Client: The target is a UPAR/Ly6 domain-containing protein from Oncorhynchus: VFVFCTGFLLFTVDCCGLRCNLCIGNGCRNTVETCRIDHDTCATVIFKYPLPISYFKRCMKMSAYMLLGSNKDIDAYCCTTNQCN

The starting antibody Fv, numbered sequentially along each chain, is: VH: QVQLQESGPGLVKPSETLSLTCTVSGGLILIIYYAWGWIRQPPGKGLEWIGSIDVSLDSYYNPSLKSRVTISVDTSKNQFSLKMNSMTAADTAVYYCARQREIYSDYDPDGIVSYFQYWGQGTLVTVSS VL: QSALTQPPSVSGAPGQRVAISCTGSSANIDDDYVIHWYQQLPRTAPKLLIYGASNRSSGVPDRFSGSQSGTSASLVITGLQPEDEADYFCQSSDSFTRIPVFGTGTKVTVL

Folding the sequences together gives this model.
């Protein structure tokens, strides 16, 4: 049961595992990565400080997502369906 | 300028756990495009990468050490740490922390160009009974 | 385990040119890798010297140069000076495994 994602708690894990958009840094081109077994969410993480704003999208552990999102200068979003980020 | 400083015990008994901390000053530990790594050097010998932790807090390790190594971050103290279980005399080395520049390929998501930009001064860890 | 192979030592007189090779093992290295170089002065930490095959790190004199072709790279020191006496290590960025691999190291002696 996931409390911190968009409010949907259904895992959709196919035979290849969760797949997330991968994009690191401003101007990045989206690619797709298959998550390792210990990465259970797709995330978008936005660094509001220092300027200019920067971001990444990738597979993450839920615990890592929560730790980053607890920082006042970071906005974090997650979801649990393929390429939802 | 970013500076790194290792701290921890200089002497560890066989079978015990090594715990080292790297304090980062002059820059944020949570910074895009960088990872934070641990490298060791036995006296008179070469360099061996132990592992790194990236900005997404994903840790990755030297396969030969992976079963006994953990790297973590304390964002409130701007520090990252190394724990290494089951130390033996072969683990006697100078341990360095380093800021690692990572460049990702747009065309190959596993294509990372990575090098160690800034290093701490190193701390000698001796494993002896 | 695969390593990057370097000569154990090279030497030269002040003012001379020395070259250090770094050759990859076929077991761990593919055509898509890039070599970086570090200088380690006696009893000090390594310091980044050359990154991305040929780019000098900040503050590195232009008598240091790097090049790369295929699975082999070279660090050249021209105008050798006594303060260049150090250990030099190459390091690859492995496109397959993401594992940084260090070379075996070369001691440069200034005669």
């Amino acid at each position: 049961v996931f409390v911190f994602c968009t409010g949907f708690l259904l895992f959709t894990v196919d035979c290849c595992g969760l797949r997330c958009n991968l994009c690191i840094g401003n101007g990045c081109r989206n690619t797709v990565e298959t998550c390792r077994i210990d990465h259970d969410t797709c995330a978008t993480v936005i660094f509001k400080y220092p300027l200019p704003i920067s971001y990444f999208k990738r597979c993450m552990k839920m615990s890592a997502y929560m730790l980053l999102g607890s920082n006042k200068d970071i906005d974090a979003y997650c979801c649990t369906t393929n390429q939802c980020n | 300028q970013v500076q790194l400083q290792e701290s921890g015990p200089g002497l560890v008994k066989p079978s015990e756990t090594l715990s080292l901390t790297c304090t980062v000053s002059g820059g944020l530990i949570l910074i895009i495009y960088y990872a934070w790594g641990w490298i060791r050097q036995p006296p008179g010998k070469g360099l061996e990468w132990i592992g790194s932790i990236d900005v997404s807090l994903d840790s990755y390790y030297n396969p030969s050490l992976k079963s006994r190594v953990t790297i973590s971050v304390d964002t409130s103290k701007n520090q990252f740490s190394l724990k290494m279980n089951s130390m033996t005399a072969a683990d006697t080395a100078v341990y360095y922390c380093a800021r690692q520049r990572e460049i990702y390929s747009d065309y190959d998501p596993d294509g990372i160009v990575s090098y160690f930009q800034y290093w701490g001064q190193g701390t000698l860890v001796t494993v002896s009974s | 385990q695969s390593a990057l192979t370097q000569p154990p030592s090279v030497s030269g007189a002040p003012g001379q040119r020395v070259a250090i090779s770094c050759t990859g093992s076929s077991a761990n290295i593919d055509d898509d890798y890039v070599i970086h170089w570090y200088q380690q002065l006696p009893r000090t930490a390594p310091k980044l010297l050359i990154y991305g095959a040929s780019n000098r790190s900040s503050g590195v004199p232009d008598r240091f140069s790097g090049s790369q072709s295929g699975t082999s790279a070279s660090l050249v020191i021209t105008g050798l000076q006594p303060e260049d006496e150090a250990d030099y290590f190459c390091q690859s960025s492995d496109s397959f495994t993401r594992i940084p691999v260090f070379g075996t190291g070369t001691k440069v002696t200034v005669l």

Consultant: Every structure and outcome here is a computational prediction, not a measurement.

Client: Does the first step, H:Tyr33 to Ala, leave predicted affinity intact?

Consultant: Yes, predicted affinity is about the same. In CDR-H1, H:Tyr33 rests against the target's Ile24 and Gly25, while alanine makes no lasting contact, so that packing seems dispensable. The starting design stays.

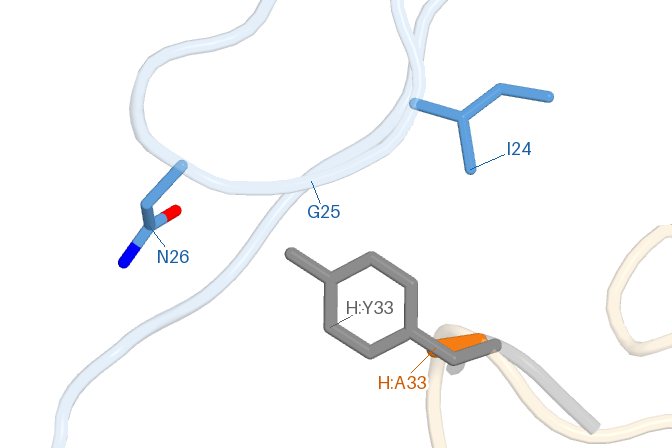
H:Tyr33 to Ala, with the old side chain gray, the new one orange, and target Ile24, Gly25 and Asn26 blue. Only one of the repeated predictions is pictured each time, with dashes for its possible hydrogen bonds; a bond that most other predictions lack is treated as absent in the text.

Client: Evaluate H:Ile32 to Leu, H:Ser56 to Ala and H:Asp108 to Val: better predicted binder, worse, or equivalent?

Consultant: A better predicted binder, and now the best design so far. H:Leu32 trades the target's Ile24, Ser54 and Tyr55 for Phe47 and Phe56, plausibly a good hydrophobic match. In CDR-H2, H:Ala56 keeps target Phe56 and Met60 but leaves Arg58, and H:Asp58 loses its salt bridge to target Arg36. Position H:108 in CDR-H3 has no stable contact either way. No single mutation can take the credit.

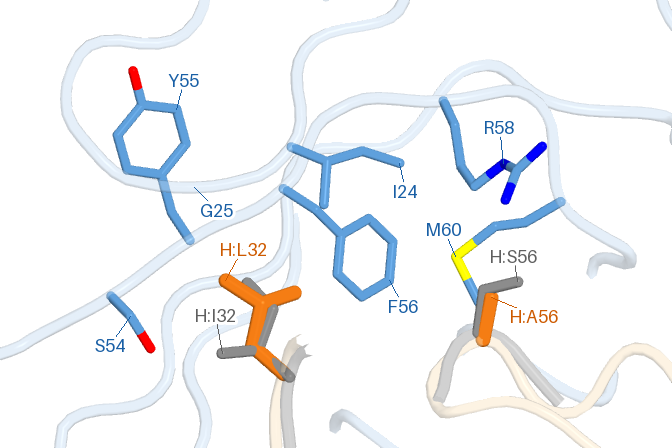
H:Ile32 to Leu and H:Ser56 to Ala, with target Ile24, Tyr55, Phe56 and Met60.

Client: Do H:Leu28 to Tyr, H:Leu32 to His and H:Asp106 to Glu sacrifice predicted binding strength?

Consultant: Yes, predicted strength falls sharply, and the antibody cannot be placed reliably. H:Leu28 and H:Asp106 only graze the target beforehand, so I suspect the polar histidine, which replaces leucine against target Phe47 and Phe56.

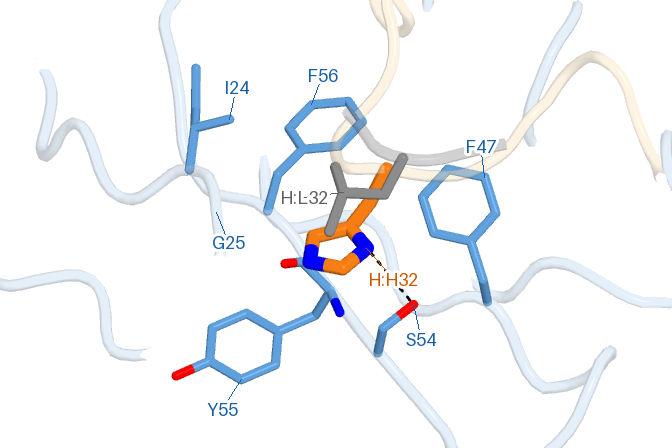
H:Leu32 to His, with target Phe47, Tyr55 and Phe56.

Client: Say what H:Leu32 to Asn, H:Tyr33 to Gly and H:Tyr104 to Glu do to the modelled interaction.

Consultant: Nothing notable; the modelled interaction holds, in a shifted pose. H:Asn32 keeps target Phe47 and hydrogen-bonds to Ser54 and the Tyr55 backbone, while H:Gly33 just brushes target Gly25. H:Glu104 keeps target Ile24 and adds Cys28 and Arg29. New contacts may offset the lost packing. None of these mutations is kept.

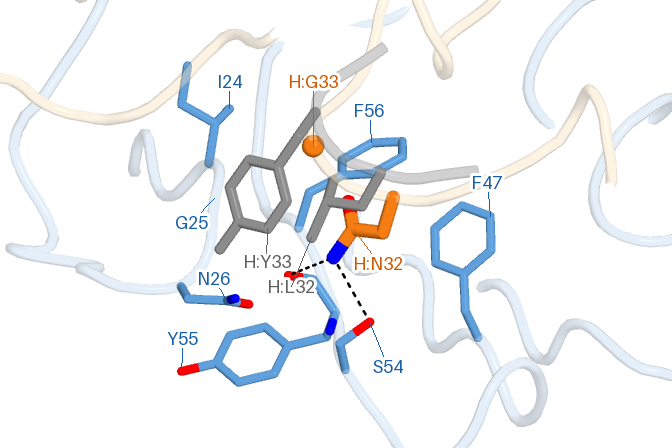
H:Leu32 to Asn and H:Tyr33 to Gly, with target Gly25, Phe47, Ser54 and Tyr55.

Client: Which direction does predicted binding move with H:Tyr33 to Phe, H:Val55 to Ala and H:Ser59 to Asp?

Consultant: Downward, in the prediction. H:Phe33 preserves tyrosine's contacts, and H:Asp59 gains a salt bridge to target Lys61. However, H:Ala55 hardly reaches target Phe47 and Phe56, which valine sits against, so lost hydrophobic packing is a likely cost.

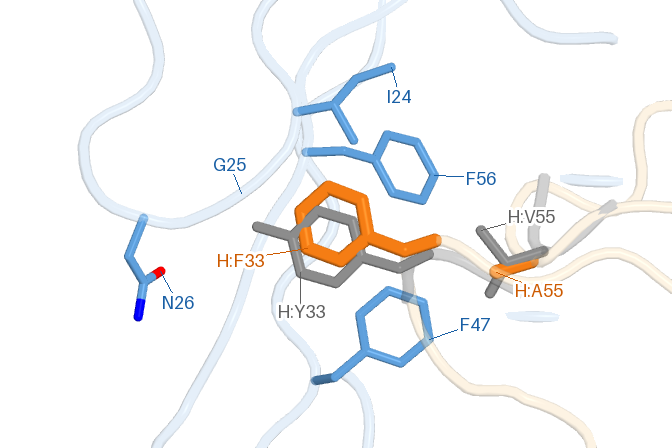
H:Tyr33 to Phe and H:Val55 to Ala, with target Ile24, Gly25, Phe47 and Phe56.

Client: Does the variant with H:Leu32 to Phe, H:Leu57 to Phe and H:Asp106 to Arg lose predicted affinity?

Consultant: Yes, much predicted affinity is lost, and no trustworthy pose emerges. Rings may crowd the sites where H:Leu32 meets the target's phenylalanines and H:Leu57 meets its helix at Ala64, Leu67 and Leu68. Arginine could also repel target Arg29.

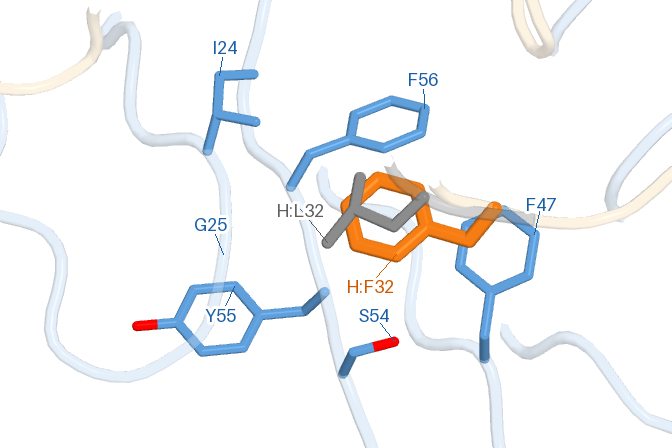
H:Leu32 to Phe, with target Phe47, Tyr55 and Phe56.

Client: Do H:Asp54 to Ser, H:Val55 to Leu and H:Asp58 to Asn leave computed affinity intact?

Consultant: No, computed affinity drops steeply, with the pose too uncertain to read. CDR-H2 gives up negative charges near target Arg58 and His39 and puts a larger side chain where valine meets Phe47 and Phe56. Either change could hurt.

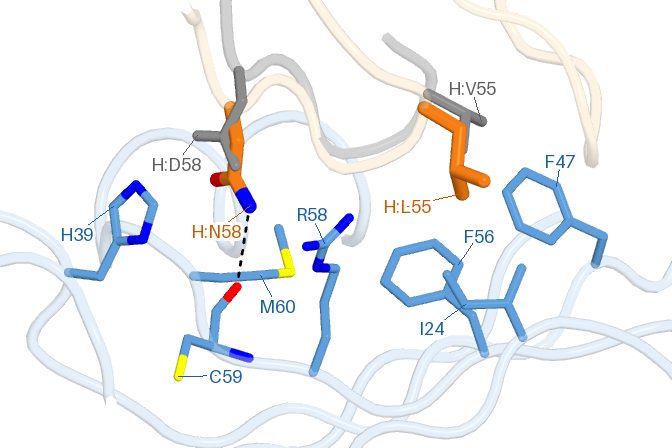
H:Asp58 to Asn and H:Val55 to Leu, with target His39, Phe47, Phe56 and Arg58.

Client: Evaluate H:Leu28 to Pro, H:Gln100 to Glu and H:Pro109 to Ser: better, worse, or equivalent?

Consultant: A better predicted binder, which becomes the best design so far. H:Pro28 settles against target Tyr49, which leucine only skims, and H:Ile31 gains target Pro50, though H:Asp58 loses its packing against target His39. Proline may stiffen CDR-H1 helpfully. The two CDR-H3 positions lack steady contacts before and after, but could contribute indirectly.

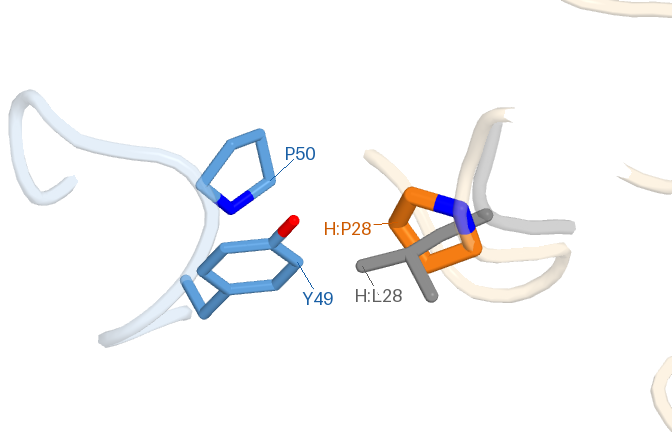
H:Leu28 to Pro, with target Tyr49 and Pro50.

Client: Do H:Leu30 to Met, H:Val55 to Thr and H:Leu57 to Tyr sacrifice expected strength?

Consultant: Yes, a great deal of expected strength, leaving no dependable pose. The original residues all cover hydrophobic target surface: Ile74, the two phenylalanines and the helix, respectively. Added polarity or altered shape may fit there poorly.

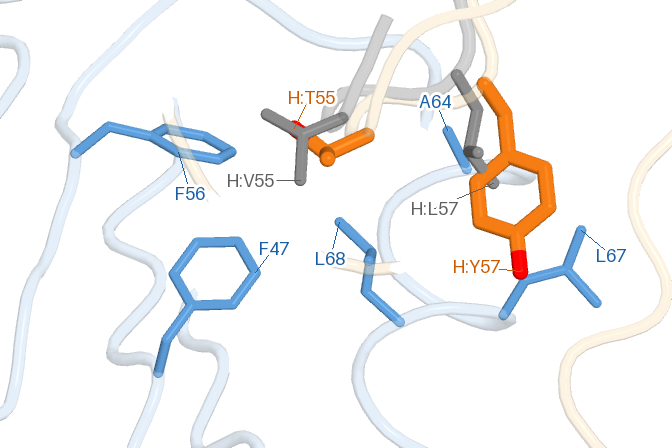
H:Leu57 to Tyr and H:Val55 to Thr, with target Phe47, Phe56, Ala64, Leu67 and Leu68.

Client: What do H:Tyr33 to Phe, H:Asp58 to Ser and H:Tyr60 to Ser do to the interaction?

Consultant: They greatly loosen the modelled interaction. H:Phe33 moves from target Gly25 to Ile24, H:Ser58 hydrogen-bonds to target Arg36 as well as His39, and H:Ser60 loses a faint touch on that arginine. CDR-H1 also lets go of target Ile74 and Pro50. That lost packing, or the missing charge, may outweigh several new polar contacts.

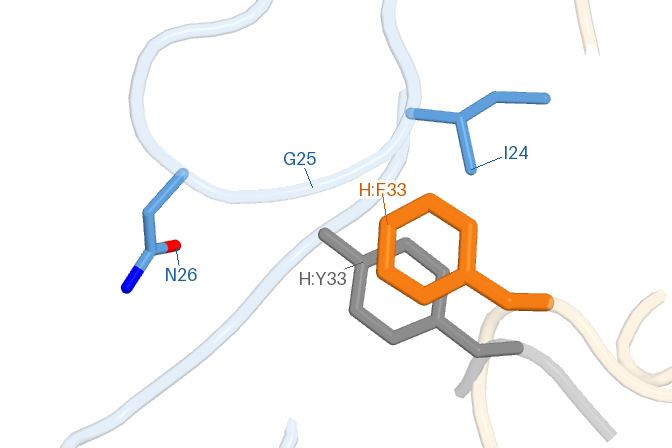
H:Tyr33 to Phe, with target Ile24, Gly25 and Asn26.

Client: Which way does computed binding move with H:Pro28 to Leu, H:Leu32 to Phe and H:Tyr33 to Glu?

Consultant: Computed binding moves far downward. H:Leu28 loses target Tyr49, and H:Glu33 loses target Gly25. H:Phe32 spreads onto target Ile24 and Gly25, and salt bridges form to Arg58, but these gains evidently do not compensate.

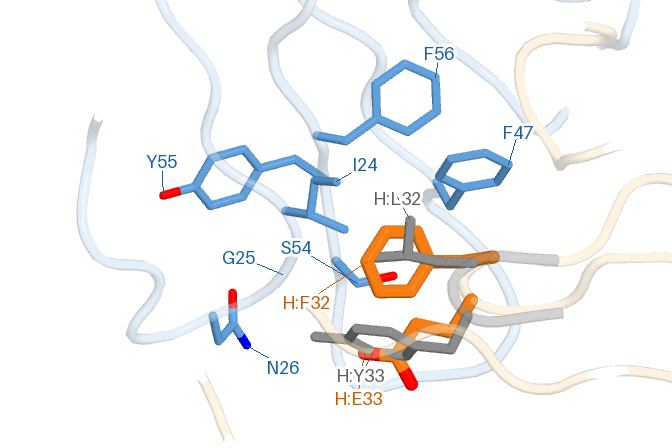
H:Leu32 to Phe and H:Tyr33 to Glu, with target Ile24, Gly25, Phe47 and Phe56.

Client: Does the variant with H:Pro28 to Phe, H:Leu32 to Tyr and H:Leu57 to Glu lose predicted affinity?

Consultant: Yes, the predicted loss is large, and the placement is uncertain. Glutamate would put a charge against the target's hydrophobic helix face, while the rings may be too bulky beside its Tyr49, Phe47 and Phe56.

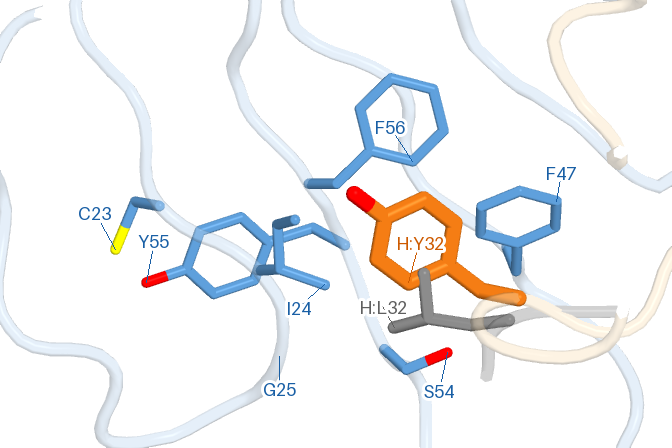
H:Leu32 to Tyr, overlaid on the earlier pose, with target Phe47, Tyr55 and Phe56.

Client: Does H:Tyr107 to Glu leave expected affinity intact?

Consultant: Yes, expected affinity is essentially intact. Neither side chain at this CDR-H3 position engages the target consistently, which probably explains the tolerance. Tyrosine stays.

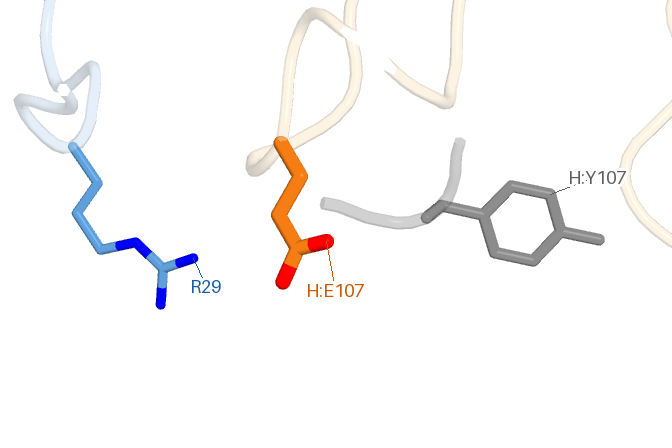
H:Tyr107 to Glu, with the old binder overlaid on the new pose, and target Arg29.

Client: Evaluate H:Pro28 to Leu, H:Leu32 to Arg and H:Tyr33 to Phe: better, worse, or equivalent?

Consultant: A far worse predicted binder, without a credible pose. Arginine would bring charge and length to the target's aromatic Phe47, Tyr55 and Phe56, and removing proline may again cost the contact with its Tyr49.

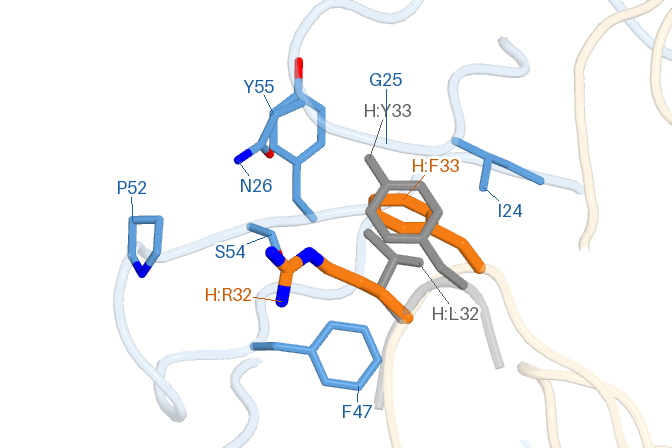
H:Leu32 to Arg and H:Tyr33 to Phe, with target Gly25, Phe47 and Tyr55.

Client: Does H:Asp110 to His sacrifice predicted strength?

Consultant: No, predicted strength improves, making this the best design so far. Neither residue holds a target contact, so the effect of this CDR-H3 mutation looks indirect. H:Ala56 shifts from target Phe56 to Arg58, and H:Asp58 regains its salt bridge to target Arg36, although it nears the like-charged Asp38. The contacts do not reveal why.

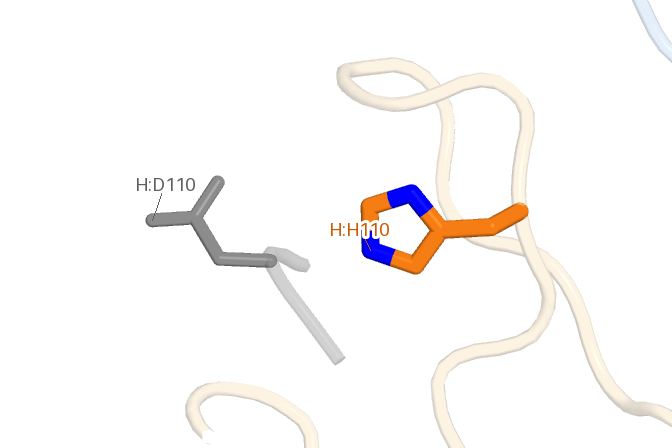
H:Asp110 to His, with the old binder overlaid on the new pose.

Client: Say what H:Tyr104 to Gln does to the interaction.

Consultant: It loosens the predicted interaction severely. Tyrosine lies against target Ile24, whereas glutamine finds no stable partner, and contacts with target Tyr49, Pro50 and Thr31 also vanish. The glutamate tolerated earlier, alongside other mutations, still reaches target Ile24, so that contact may matter more than the ring itself.

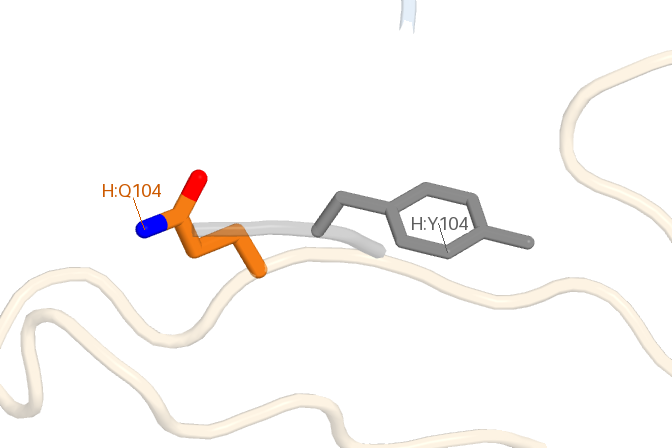
H:Tyr104 to Gln, with the old binder overlaid on the new pose.

Client: Which direction does modelled binding move with H:Asp58 to Leu?

Consultant: Modelled binding moves sharply downward. Aspartate forms salt bridges with target Arg36 and Arg58 and a hydrogen bond with His39; leucine merely leans on that histidine. CDR-H1 also loses packing against target Tyr49, Pro50 and Phe47. This basic patch appears to want a carboxylate.

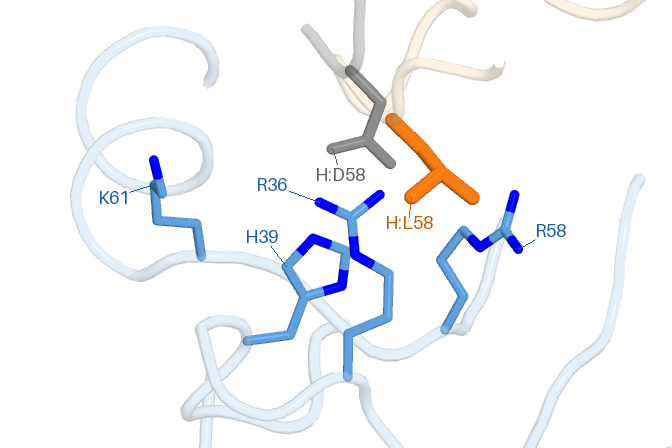
H:Asp58 to Leu, with target Arg36, His39, Arg58 and Lys61.

Client: Which design is best overall?

Consultant: The one combining H:Leu28 to Pro, H:Ile32 to Leu, H:Ser56 to Ala, H:Gln100 to Glu, H:Asp108 to Val, H:Pro109 to Ser and H:Asp110 to His. It has a confidently modelled interface and is predicted to bind far better than the start: VH: QVQLQESGPGLVKPSETLSLTCTVSGGPILILYYAWGWIRQPPGKGLEWIGSIDVALDSYYNPSLKSRVTISVDTSKNQFSLKMNSMTAADTAVYYCAREREIYSDYVSHGIVSYFQYWGQGTLVTVSS VL: QSALTQPPSVSGAPGQRVAISCTGSSANIDDDYVIHWYQQLPRTAPKLLIYGASNRSSGVPDRFSGSQSGTSASLVITGLQPEDEADYFCQSSDSFTRIPVFGTGTKVTVL

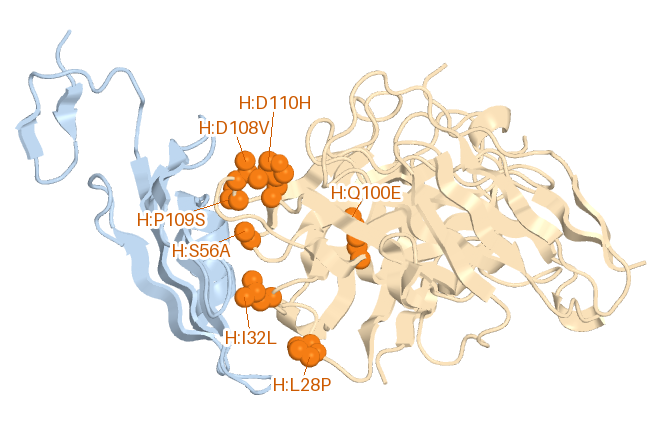
The final complex, with the target pale blue, the binder pale orange and mutated side chains as orange spheres.

Client: What does this target want from a binder?

Consultant: The predictions favor a heavy-chain interface with medium-sized aliphatic side chains: H:Leu32 and H:Val55 on the target's aromatic strands around Phe47, and H:Leu57 on its helix. Around these, they favor H:Pro28 against target Tyr49, H:Tyr104 against target Ile24, and acidic H:Asp58 between target Arg36 and Arg58. Single mutations support H:Tyr104, H:Asp58 and the noncontacting H:His110; the other preferences are inferred from combined changes. H:Tyr33 and H:Tyr107 each tolerate a lone replacement.

The predictions argue against large rings or charges at H:32 and H:57, replacing H:Val55, neutralizing H:Asp58, or losing the contact between H:104 and target Ile24.